# Design review: a minibinder for a DUF386 protein

Target, a DUF386 domain-containing protein from Chloroflexota (possibly one domain of it): MILDRLENSARYEFLGKRFARAFELLKTGNLTAKEAGNYEVGGTKLYYMVQNYTTKPKEERRFESHRIYADIQVVFSGREAMGLTQVTGLEVQNPYDNAKDIMFFETPTDYTELKMVAGEFVVLFPEEAHMPQCQWDGPAQVSKIVFKVSLED

Starting minibinder, 66 residues: FAEIVRVLRELEQLEYLTRAELNLSLVANRAKQEIDATDDEGEKQRIYDKYMPKIRAAQAVVRAEQ

The two are predicted to dock like this:
């Protein structure tokens, strides 16, 4: 997991060309001006989602992980809490669905709570589970970009 | 052009997409972006004619998985 300010993203371009391209677009692309939806950059190997939603109580959310894609998540307006933990040792709620690239887990007793604010990004890899879209300090309207960066060649 | 928007609206109702649904979403959104980028009705029609076979093929893959 990586947490940093978007202005520092150049430090992480070594992760690969798809990561470097994603950070370039996040800094220059005015992506939140687009309607909510899914947008290709390099076919299915690199795409992003424009999302607008109201945060929910964490009791209504689930821990999830992905195997094909890494996530780069950036809040542009609003506030959101995200639960974070390692996949290893979690109790499986729904087994891995290859078609959707998702697995769901029961909420563990302890986990890290990340409070996401504008100007920060998080990178999530397959070994991490995250519980997104949670309220902190009440419900908030959130505008978020999620890049899906394929780890497959 | 309402057909492309309808496809996108239907996919927006899904919380999680399959790979086939994702591919349909990406191609439909690309078509919409190209159409919206011009004010020329002739060019809009050319773009529509270019993308609709691809969109229909992607829809067929989605239906085959249901």
């Amino acid at each position: 997991m990586i947490l940093d300010r978007l202005e520092n993203s150049a430090r992480y371009e070594f992760l690969g060309k798809r990561f470097a391209r994603a950070f370039e677009l996040l800094k220059t692309g005015n992506l939140t001006a687009k309607e909510a939806g899914n947008y290709e950059v390099g076919g299915t190997k690199l795409y992003y989602m424009v999302q607008n939603y109201t945060t929910k109580p964490k009791e209504e959310r689930r821990f999830e992980s992905h195997r094909i894609y890494a996530d780069i998540q950036v809040v542009f307006s609003g506030r959101e809490a995200m639960g974070l933990t390692q996949v290893t040792g979690l109790e499986v709620q729904n087994p891995y669905d290859n078609a959707k690239d998702i697995m769901f887990f029961e909420t563990p007793t302890d986990y890290t709570e990340l409070k996401m604010v504008a100007g920060e990004f998080v990178v999530l890899f397959p070994e991490e589970a995250h519980m997104p879209q949670c309220q902190w300090d009440g419900p908030a309207q959130v505008s978020k970009i999620v890049f899906k960066v394929s780890l497959e060649d | 052009f309402a057909e492309i928007v309808r496809v996108l609206r239907e996919l927006e109702q899904l919380e999680y997409l399959t790979r086939a649904e994702l591919n349909l979403s990406l191609v439909a959104n690309r078509a919409k972006q190209e159409i919206d980028a011009t004010d020329d009705e002739g060019e809009k029609q050319r773009i529509y004619d270019k993308y609709m076979p691809k969109i229909r093929a992607a829809q067929a893959v989605v239906r085959a998985e249901q």

The site combines target strands bearing Gly37 to Glu40, Tyr47, Ile102 and Phe104 with neighbouring loops. The binder's second helix lies along Asn38, Tyr39 and Glu40, and its Arg30 and Lys32 form salt bridges with target Glu40 and Glu35. The binder loop before that helix reaches the target between Ala99 and Phe104.

All structures and outcomes here are computed, with nothing measured at the bench. Each step is compared with the parent sequence, the best design up to that point. Changes are always to the binder, and contact partners belong to the target.

## The binder loop and the second helix

Step 1, Y16F/N23K/T38V, gives a better predicted binder. Without its hydroxyl, binder residue 16 loses a hydrogen bond to target Glu64, but the ring stays against Ile102 and Phe104, a nonpolar surface that suits phenylalanine. Lys23 rests on target Thr44, which Asn23 only grazed. The binder's residue 38 has no steady contact in either form. The gain cannot be assigned to one change, and all three enter the parent sequence.

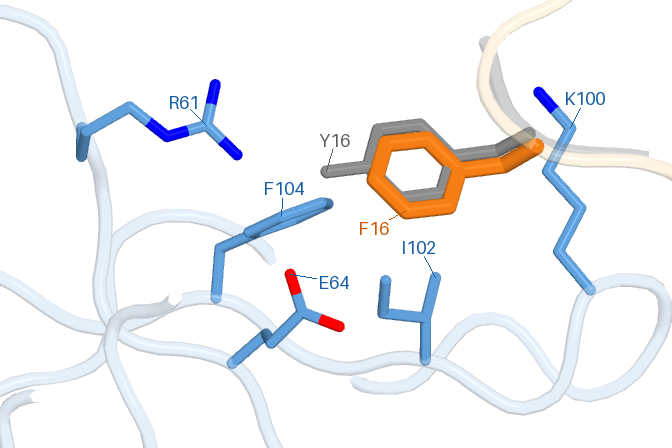
Y16F near target Glu64, Ile102 and Phe104, with the old side chain in gray, the new one in orange and target residues in blue. Only one of the repeated predictions is pictured each time, with dashes for its possible hydrogen bonds; the text counts only contacts that most of the models share.

Step 2, E12I/S25L/L26I, scores far below the parent sequence. Ile12 reaches target Gly37, while Leu25 replaces serine's hydrogen bond to Asn38 with simple packing. Ile26 keeps Glu40 but leaves Asn38, Tyr39 and Tyr47 for Gly43 and Thr44. Binder Asn29 also loses its hold on Asn38 and Tyr39. The helix appears to have shifted on the strand, though no single change can be blamed.

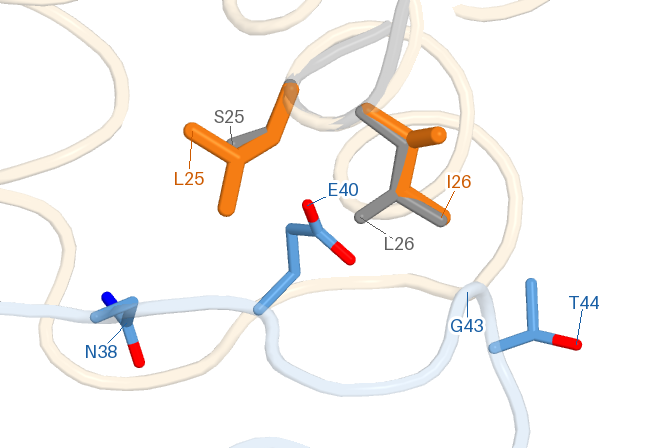
L26I and S25L with target Asn38, Glu40, Gly43 and Thr44, the old binder laid onto the new pose.

With L17E, step 3 yields a poorer predicted binder. Leu17 only brushes target Asn38, Ala99 and Lys100, whereas Glu17 forms a hydrogen bond to Asn38. The contacts do not explain the decline, although the cost of drawing a carboxylate out of water may outweigh the new bond.

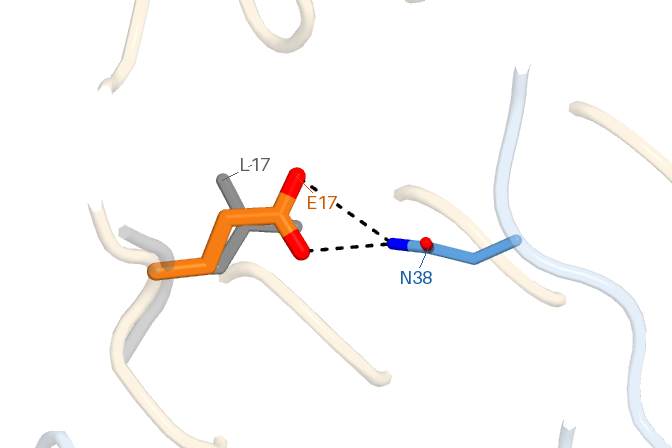
L17E beside target Asn38.

Step 4 tries L17R/R19K and scores well below the parent sequence. Arg17 is as loosely engaged as the leucine. Lys19 keeps the backbone-to-backbone hydrogen bond with target Ala99 but loses arginine's bond to the Asn98 backbone. That loss or the added charge at 17 could contribute, and the pair does not separate them.

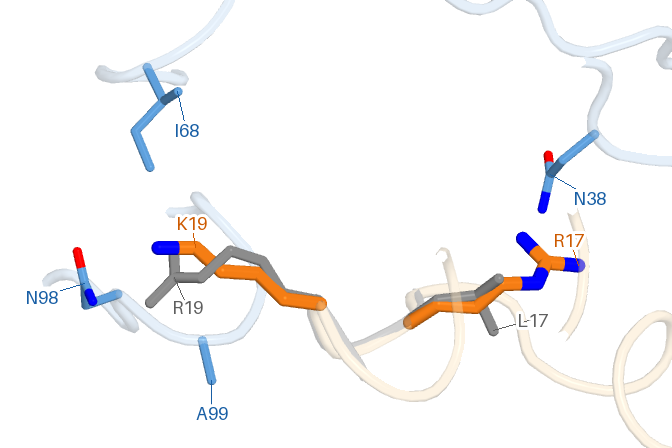
R19K and L17R with target Asn38, Ile68, Asn98 and Ala99.

E12K, in step 5, leaves predicted binding about level. In the binder's first helix, Glu12 hardly reaches target Ala36, while Lys12 bonds to that residue's backbone and forms a salt bridge with Glu35. Polar pairs at the rim compete with water, which may be why these bring no clear gain. The parent sequence keeps Glu12.

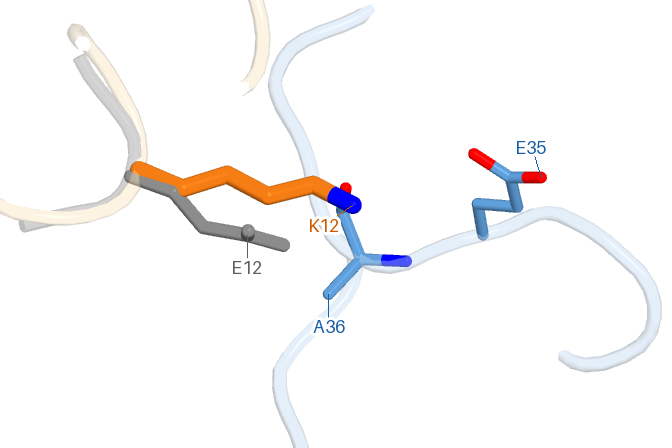
E12K with target Glu35 and Ala36.

Step 6, R19K/S25T, is a poorer predicted binder. Lys19 again retains the link to target Ala99 and misses the Asn98 backbone. Thr25 touches Asn38 without serine's hydrogen bond, and binder Leu22 moves from Asn38 to Thr44. Lysine at 19 has now appeared in two weaker predictions, though never alone.

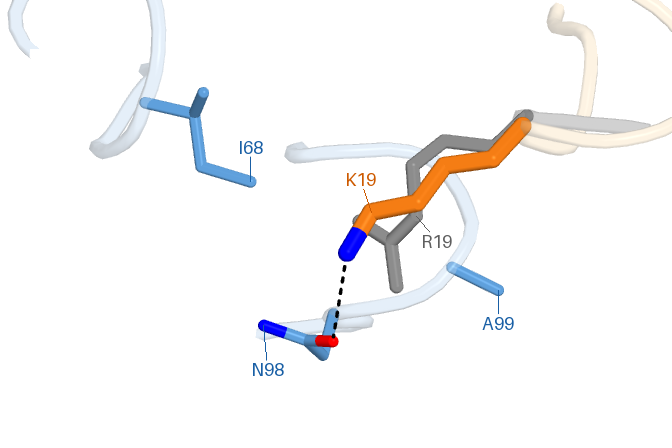
R19K with target Ile68, Asn98 and Ala99.

## The helix face and the loop's nonpolar contact

In step 7, L17I/L26A scores below the parent sequence. Ile17 settles against target Asn38, but Ala26 reaches only Glu40, where leucine also covered Asn38, Tyr39 and Tyr47. Elsewhere, binder Arg19 loses its backbone bond to Ala99, Lys23 leaves Thr44 and Ser25 loses its bond to Asn38. A methyl group is probably too small to fill the leucine's place, though Ile17 may share the responsibility.

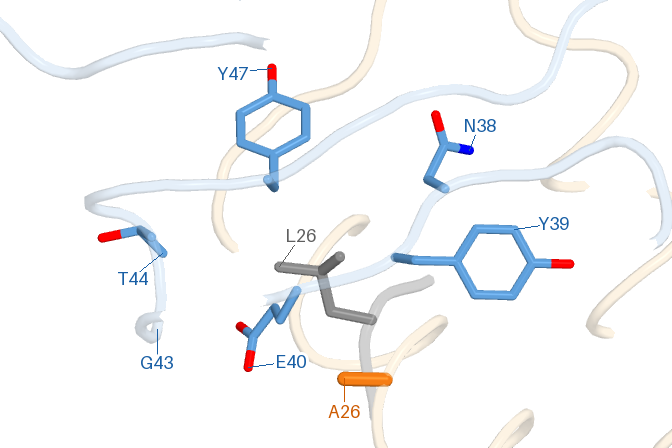
L26A with target Asn38, Tyr39, Glu40 and Tyr47.

Step 8 makes the single change L22F, and the result is a much poorer predicted binder. Leu22 sits against target Asn38 and Tyr47. With phenylalanine there is no reliable placement of the binder, so the new contacts cannot be read. The likely explanation is that a rigid ring is too large for the space between helix and sheet.

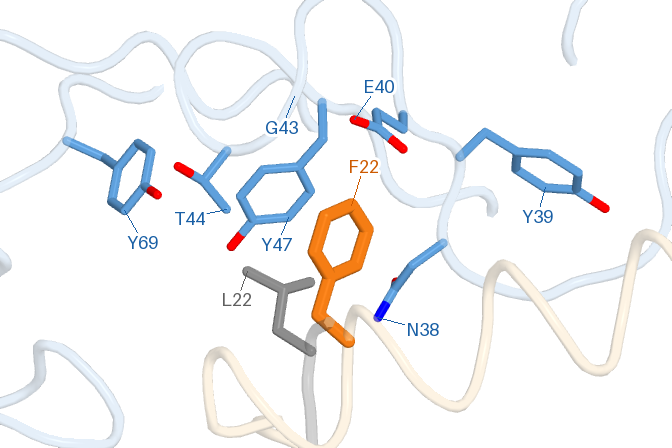
L22F with target Asn38, Thr44, Tyr47 and Tyr69.

F16G, step 9, scores below the parent sequence. Removing the ring uncovers target Ile102 and Phe104, and Gly16 makes only a glancing contact with Lys100. A new hydrogen bond from the backbone of binder Glu15 to Lys100 does not compensate. This suggests that covering the nonpolar patch is valuable, and glycine may also loosen the loop.

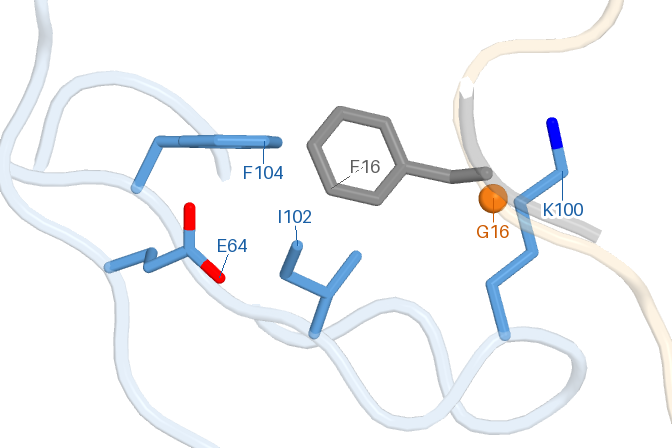
F16G with target Lys100, Ile102 and Phe104.

Step 10, L22I, produces a better predicted binder. Ile22 stays on target Tyr47 and gives up leucine's contact with Asn38, while binder Arg19 gains contact with Ile68. The two side chains have the same volume, so shape is the probable cause: branching closer to the backbone may let this end of the helix sit more snugly. Ile22 joins the parent sequence.

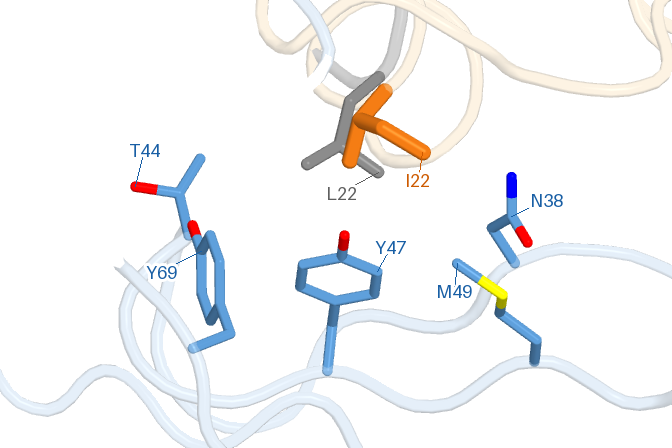
L22I with target Asn38, Tyr47 and Tyr69.

For step 11, F16N/T18I/Q33N scores far below the parent sequence. No trustworthy pose emerges. In the parent, Phe16 covers target Ile102 and Phe104, Thr18 lies against Ala99 and Lys100, and Gln33 rests on Tyr39. A small polar amide seems ill suited to the nonpolar patch, but both ends of the interface change at once, so the cause stays open.

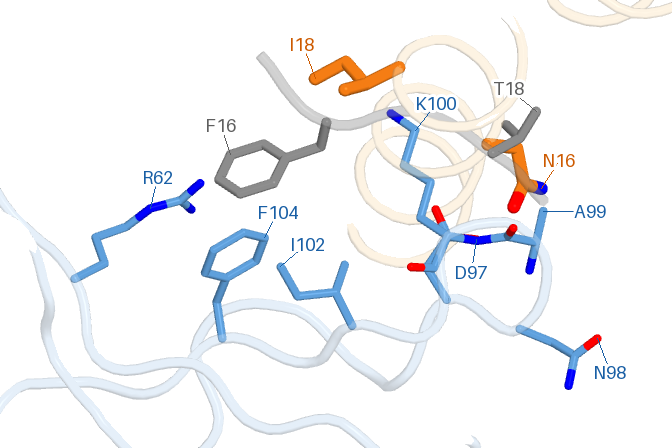
T18I and F16N with target Ala99, Lys100, Ile102 and Phe104, the variant laid onto the earlier design's pose.

Step 12 introduces L26F, a poorer predicted binder. Phe26 meets the same target residues as leucine, namely Asn38, Tyr39, Glu40 and Tyr47, yet binder Arg19 loses Ile68. The larger ring may tilt the helix enough to disturb contacts two turns away.

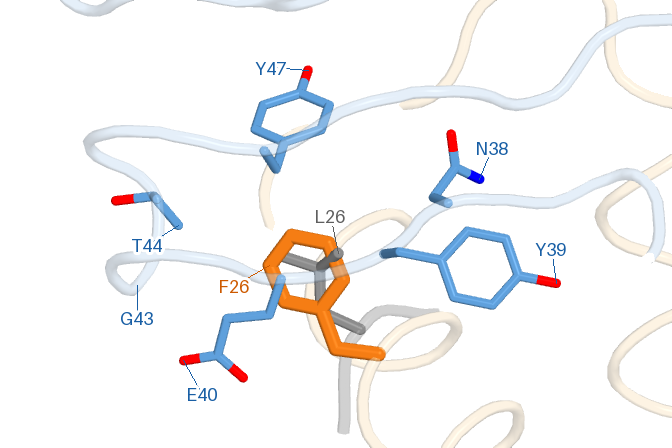
L26F with target Asn38, Tyr39, Glu40 and Tyr47.

## Around the target's Asn38 and Lys100

Step 13, L17M/S25Y, scores above the parent sequence. Met17 remains on the fringe, just skimming target Asn38 and Lys100. Tyr25 trades serine's hydrogen bond to Asn38 for packing across Gly37 and Asn38, and binder Asn29 loses contact with Tyr39. Glycine leaves the strand's backbone exposed, offering a flat surface for a ring. That makes Tyr25 the more plausible contributor, although it is not tested alone. Both changes are carried forward.

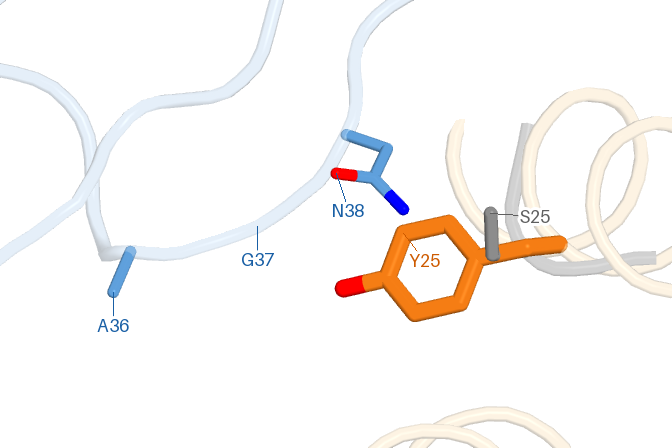
S25Y with target Ala36, Gly37 and Asn38.

Step 14, F16M/R19Q, scores about the same as the parent sequence and is not adopted. Met16 still covers target Ile102 and Phe104 and adds Lys100. Gln19 keeps Ile68 and the backbone bond to Ala99, exchanging arginine's hydrogen bonds to Asn98 for one to Tyr69. Binder Lys32 loses its salt bridge with Glu35. In this combination, then, the ring at 16, the charge at 19 and that bridge are all dispensable.

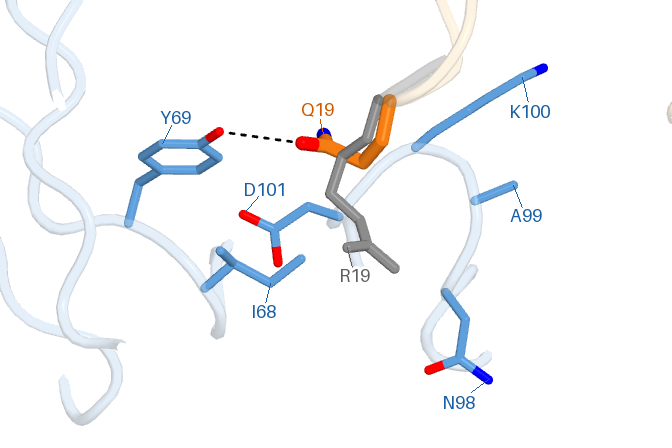
R19Q with target Ile68, Tyr69, Asn98 and Ala99.

F16L/Y25R/N29T makes step 15 a far poorer predicted binder. Leu16 touches target Lys100, Ile102 and Phe104, much as methionine did. Arg25 spans Gly37 and Asn38 and adds a hydrogen bond to the latter. Thr29 rests on Tyr39 but lacks asparagine's bond to the Asn38 backbone, and the Lys32 salt bridge goes too. Losing the ring at 25 or the amide at 29 could matter, but neither is isolated.

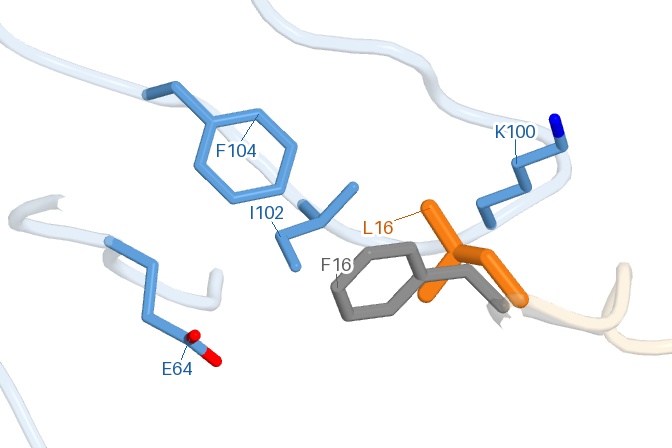
F16L with target Lys100, Ile102 and Phe104.

Step 16, I22L/Y25S, restores two starting residues and scores far below the parent sequence. Leu22 still meets target Tyr47, and Ser25 regains its bond to Asn38 while leaving Gly37 uncovered. Binder Arg19 loses Ile68 and Leu26 loses Thr44. Met17 is still present, so it cannot sustain the earlier gains by itself, which supports the value of Ile22 and Tyr25 as a pair.

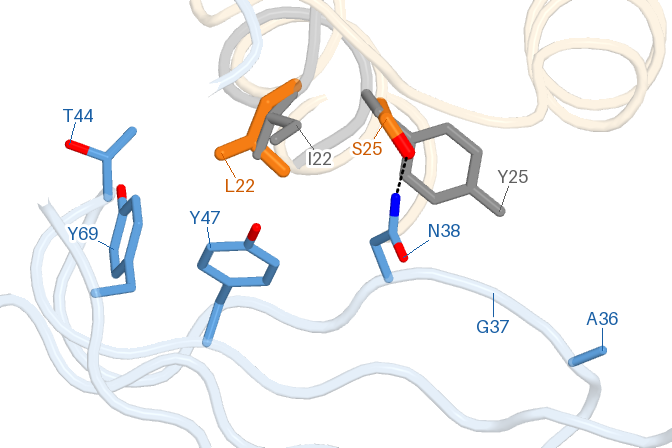
I22L and Y25S with target Gly37, Asn38, Tyr47 and Tyr69.

## The helix along Tyr39 and Glu40

In step 17, F16I/L26F is a much poorer predicted binder. Ile16 keeps the nonpolar patch and adds target Lys100. Phe26 retains leucine's partners except Thr44, but binder Tyr25 leaves Gly37, Asn29 loses its bond to the Asn38 backbone, and Lys32 parts from Glu35. As in step 12, a ring at 26 seems to unsettle other contacts, though Ile16 may add to the damage.

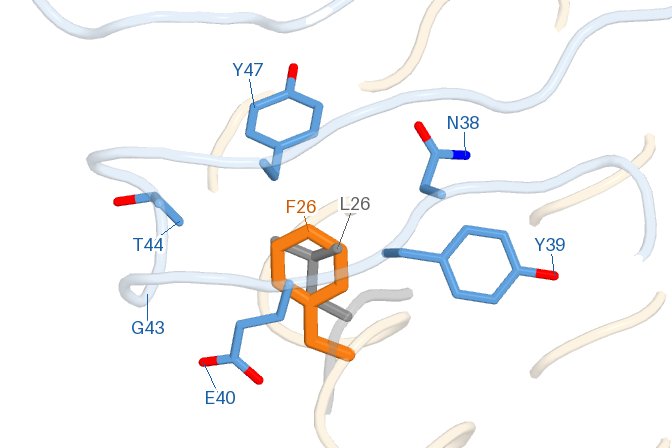
L26F with target Asn38, Tyr39, Glu40, Thr44 and Tyr47.

N29Q, step 18, makes no real difference to predicted binding. The longer amide preserves the hydrogen bond to the target's Asn38 backbone and also reaches Tyr39. Either amide appears to serve, and Asn29 stays in the parent sequence.

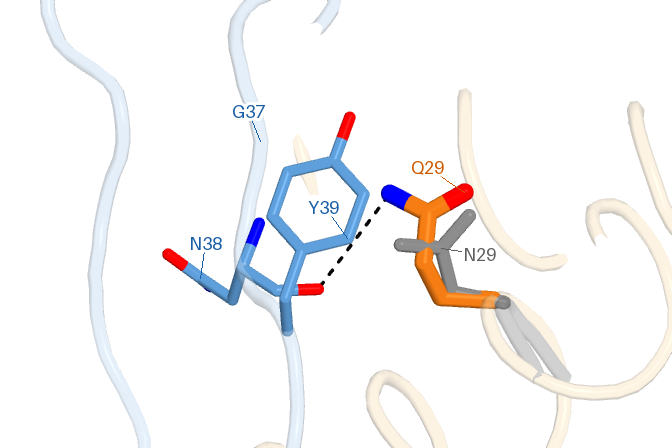
N29Q with target Gly37, Asn38 and Tyr39.

Step 19, M17Q/L26A/R30E, scores far below the parent sequence. The binder cannot be placed with confidence. Met17 had little contact to lose, but alanine removes most of the side chain that spanned target Asn38 to Glu40, Thr44 and Tyr47. Glu30 puts a negative charge where arginine paired with Glu40. Lost packing and charge repulsion are both plausible causes.

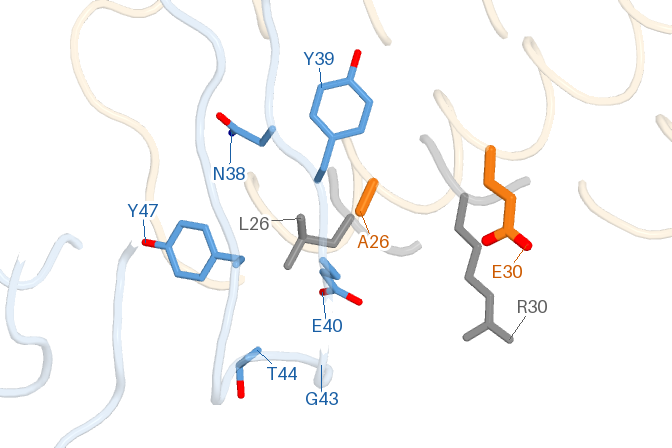
L26A and R30E with target Asn38, Tyr39, Glu40 and Tyr47.

## What the target asks of a binder

The best design comes from step 13 and carries Y16F/L17M/L22I/N23K/S25Y/T38V. It is a far better predicted binder than the start, with a confidently modelled interface.

Final sequence: FAEIVRVLRELEQLEFMTRAEIKLYLVANRAKQEIDAVDDEGEKQRIYDKYMPKIRAAQAVVRAEQ

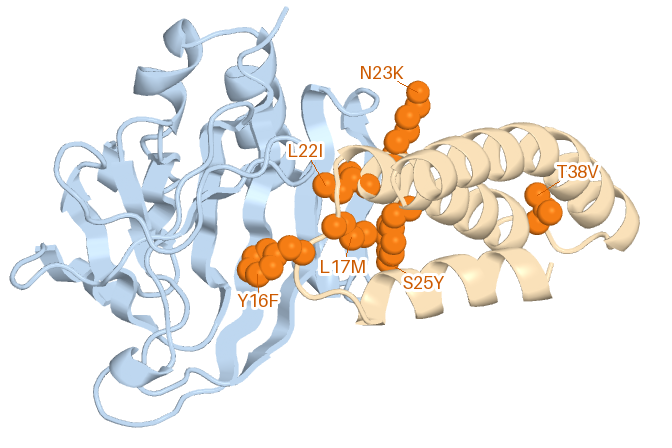
The whole final complex, with the target in pale blue, the binder in pale orange and side chains that differ from the start as orange spheres.

The predictions favor a closely fitted helix face built from binder positions 22, 25 and 26. Position 22 prefers isoleucine against target Tyr47, and position 26 does best as leucine across Asn38, Tyr39, Glu40, Thr44 and Tyr47. Phenylalanine is worth avoiding at both, and alanine or isoleucine at 26 appears only in poorer combinations. At 25, the evidence points to tyrosine lying over Gly37 and Asn38.

In the binder loop, the predictions favor a large nonpolar residue at 16 over target Ile102 and Phe104. Phenylalanine serves, methionine holds level alongside Gln19, and glycine falls short. Arg19 links to Ile68, Asn98 and Ala99, and both variants with lysine there score lower. Position 17 is best left uncharged.

Further along the helix, the favored designs keep an amide at 29 for the target's Asn38 backbone and arginine at 30 opposite Glu40, although neither feature is removed on its own. Extra polar contacts from positions 12 and 17 bring no predicted benefit, so the shape of the packed side chains deserves attention first.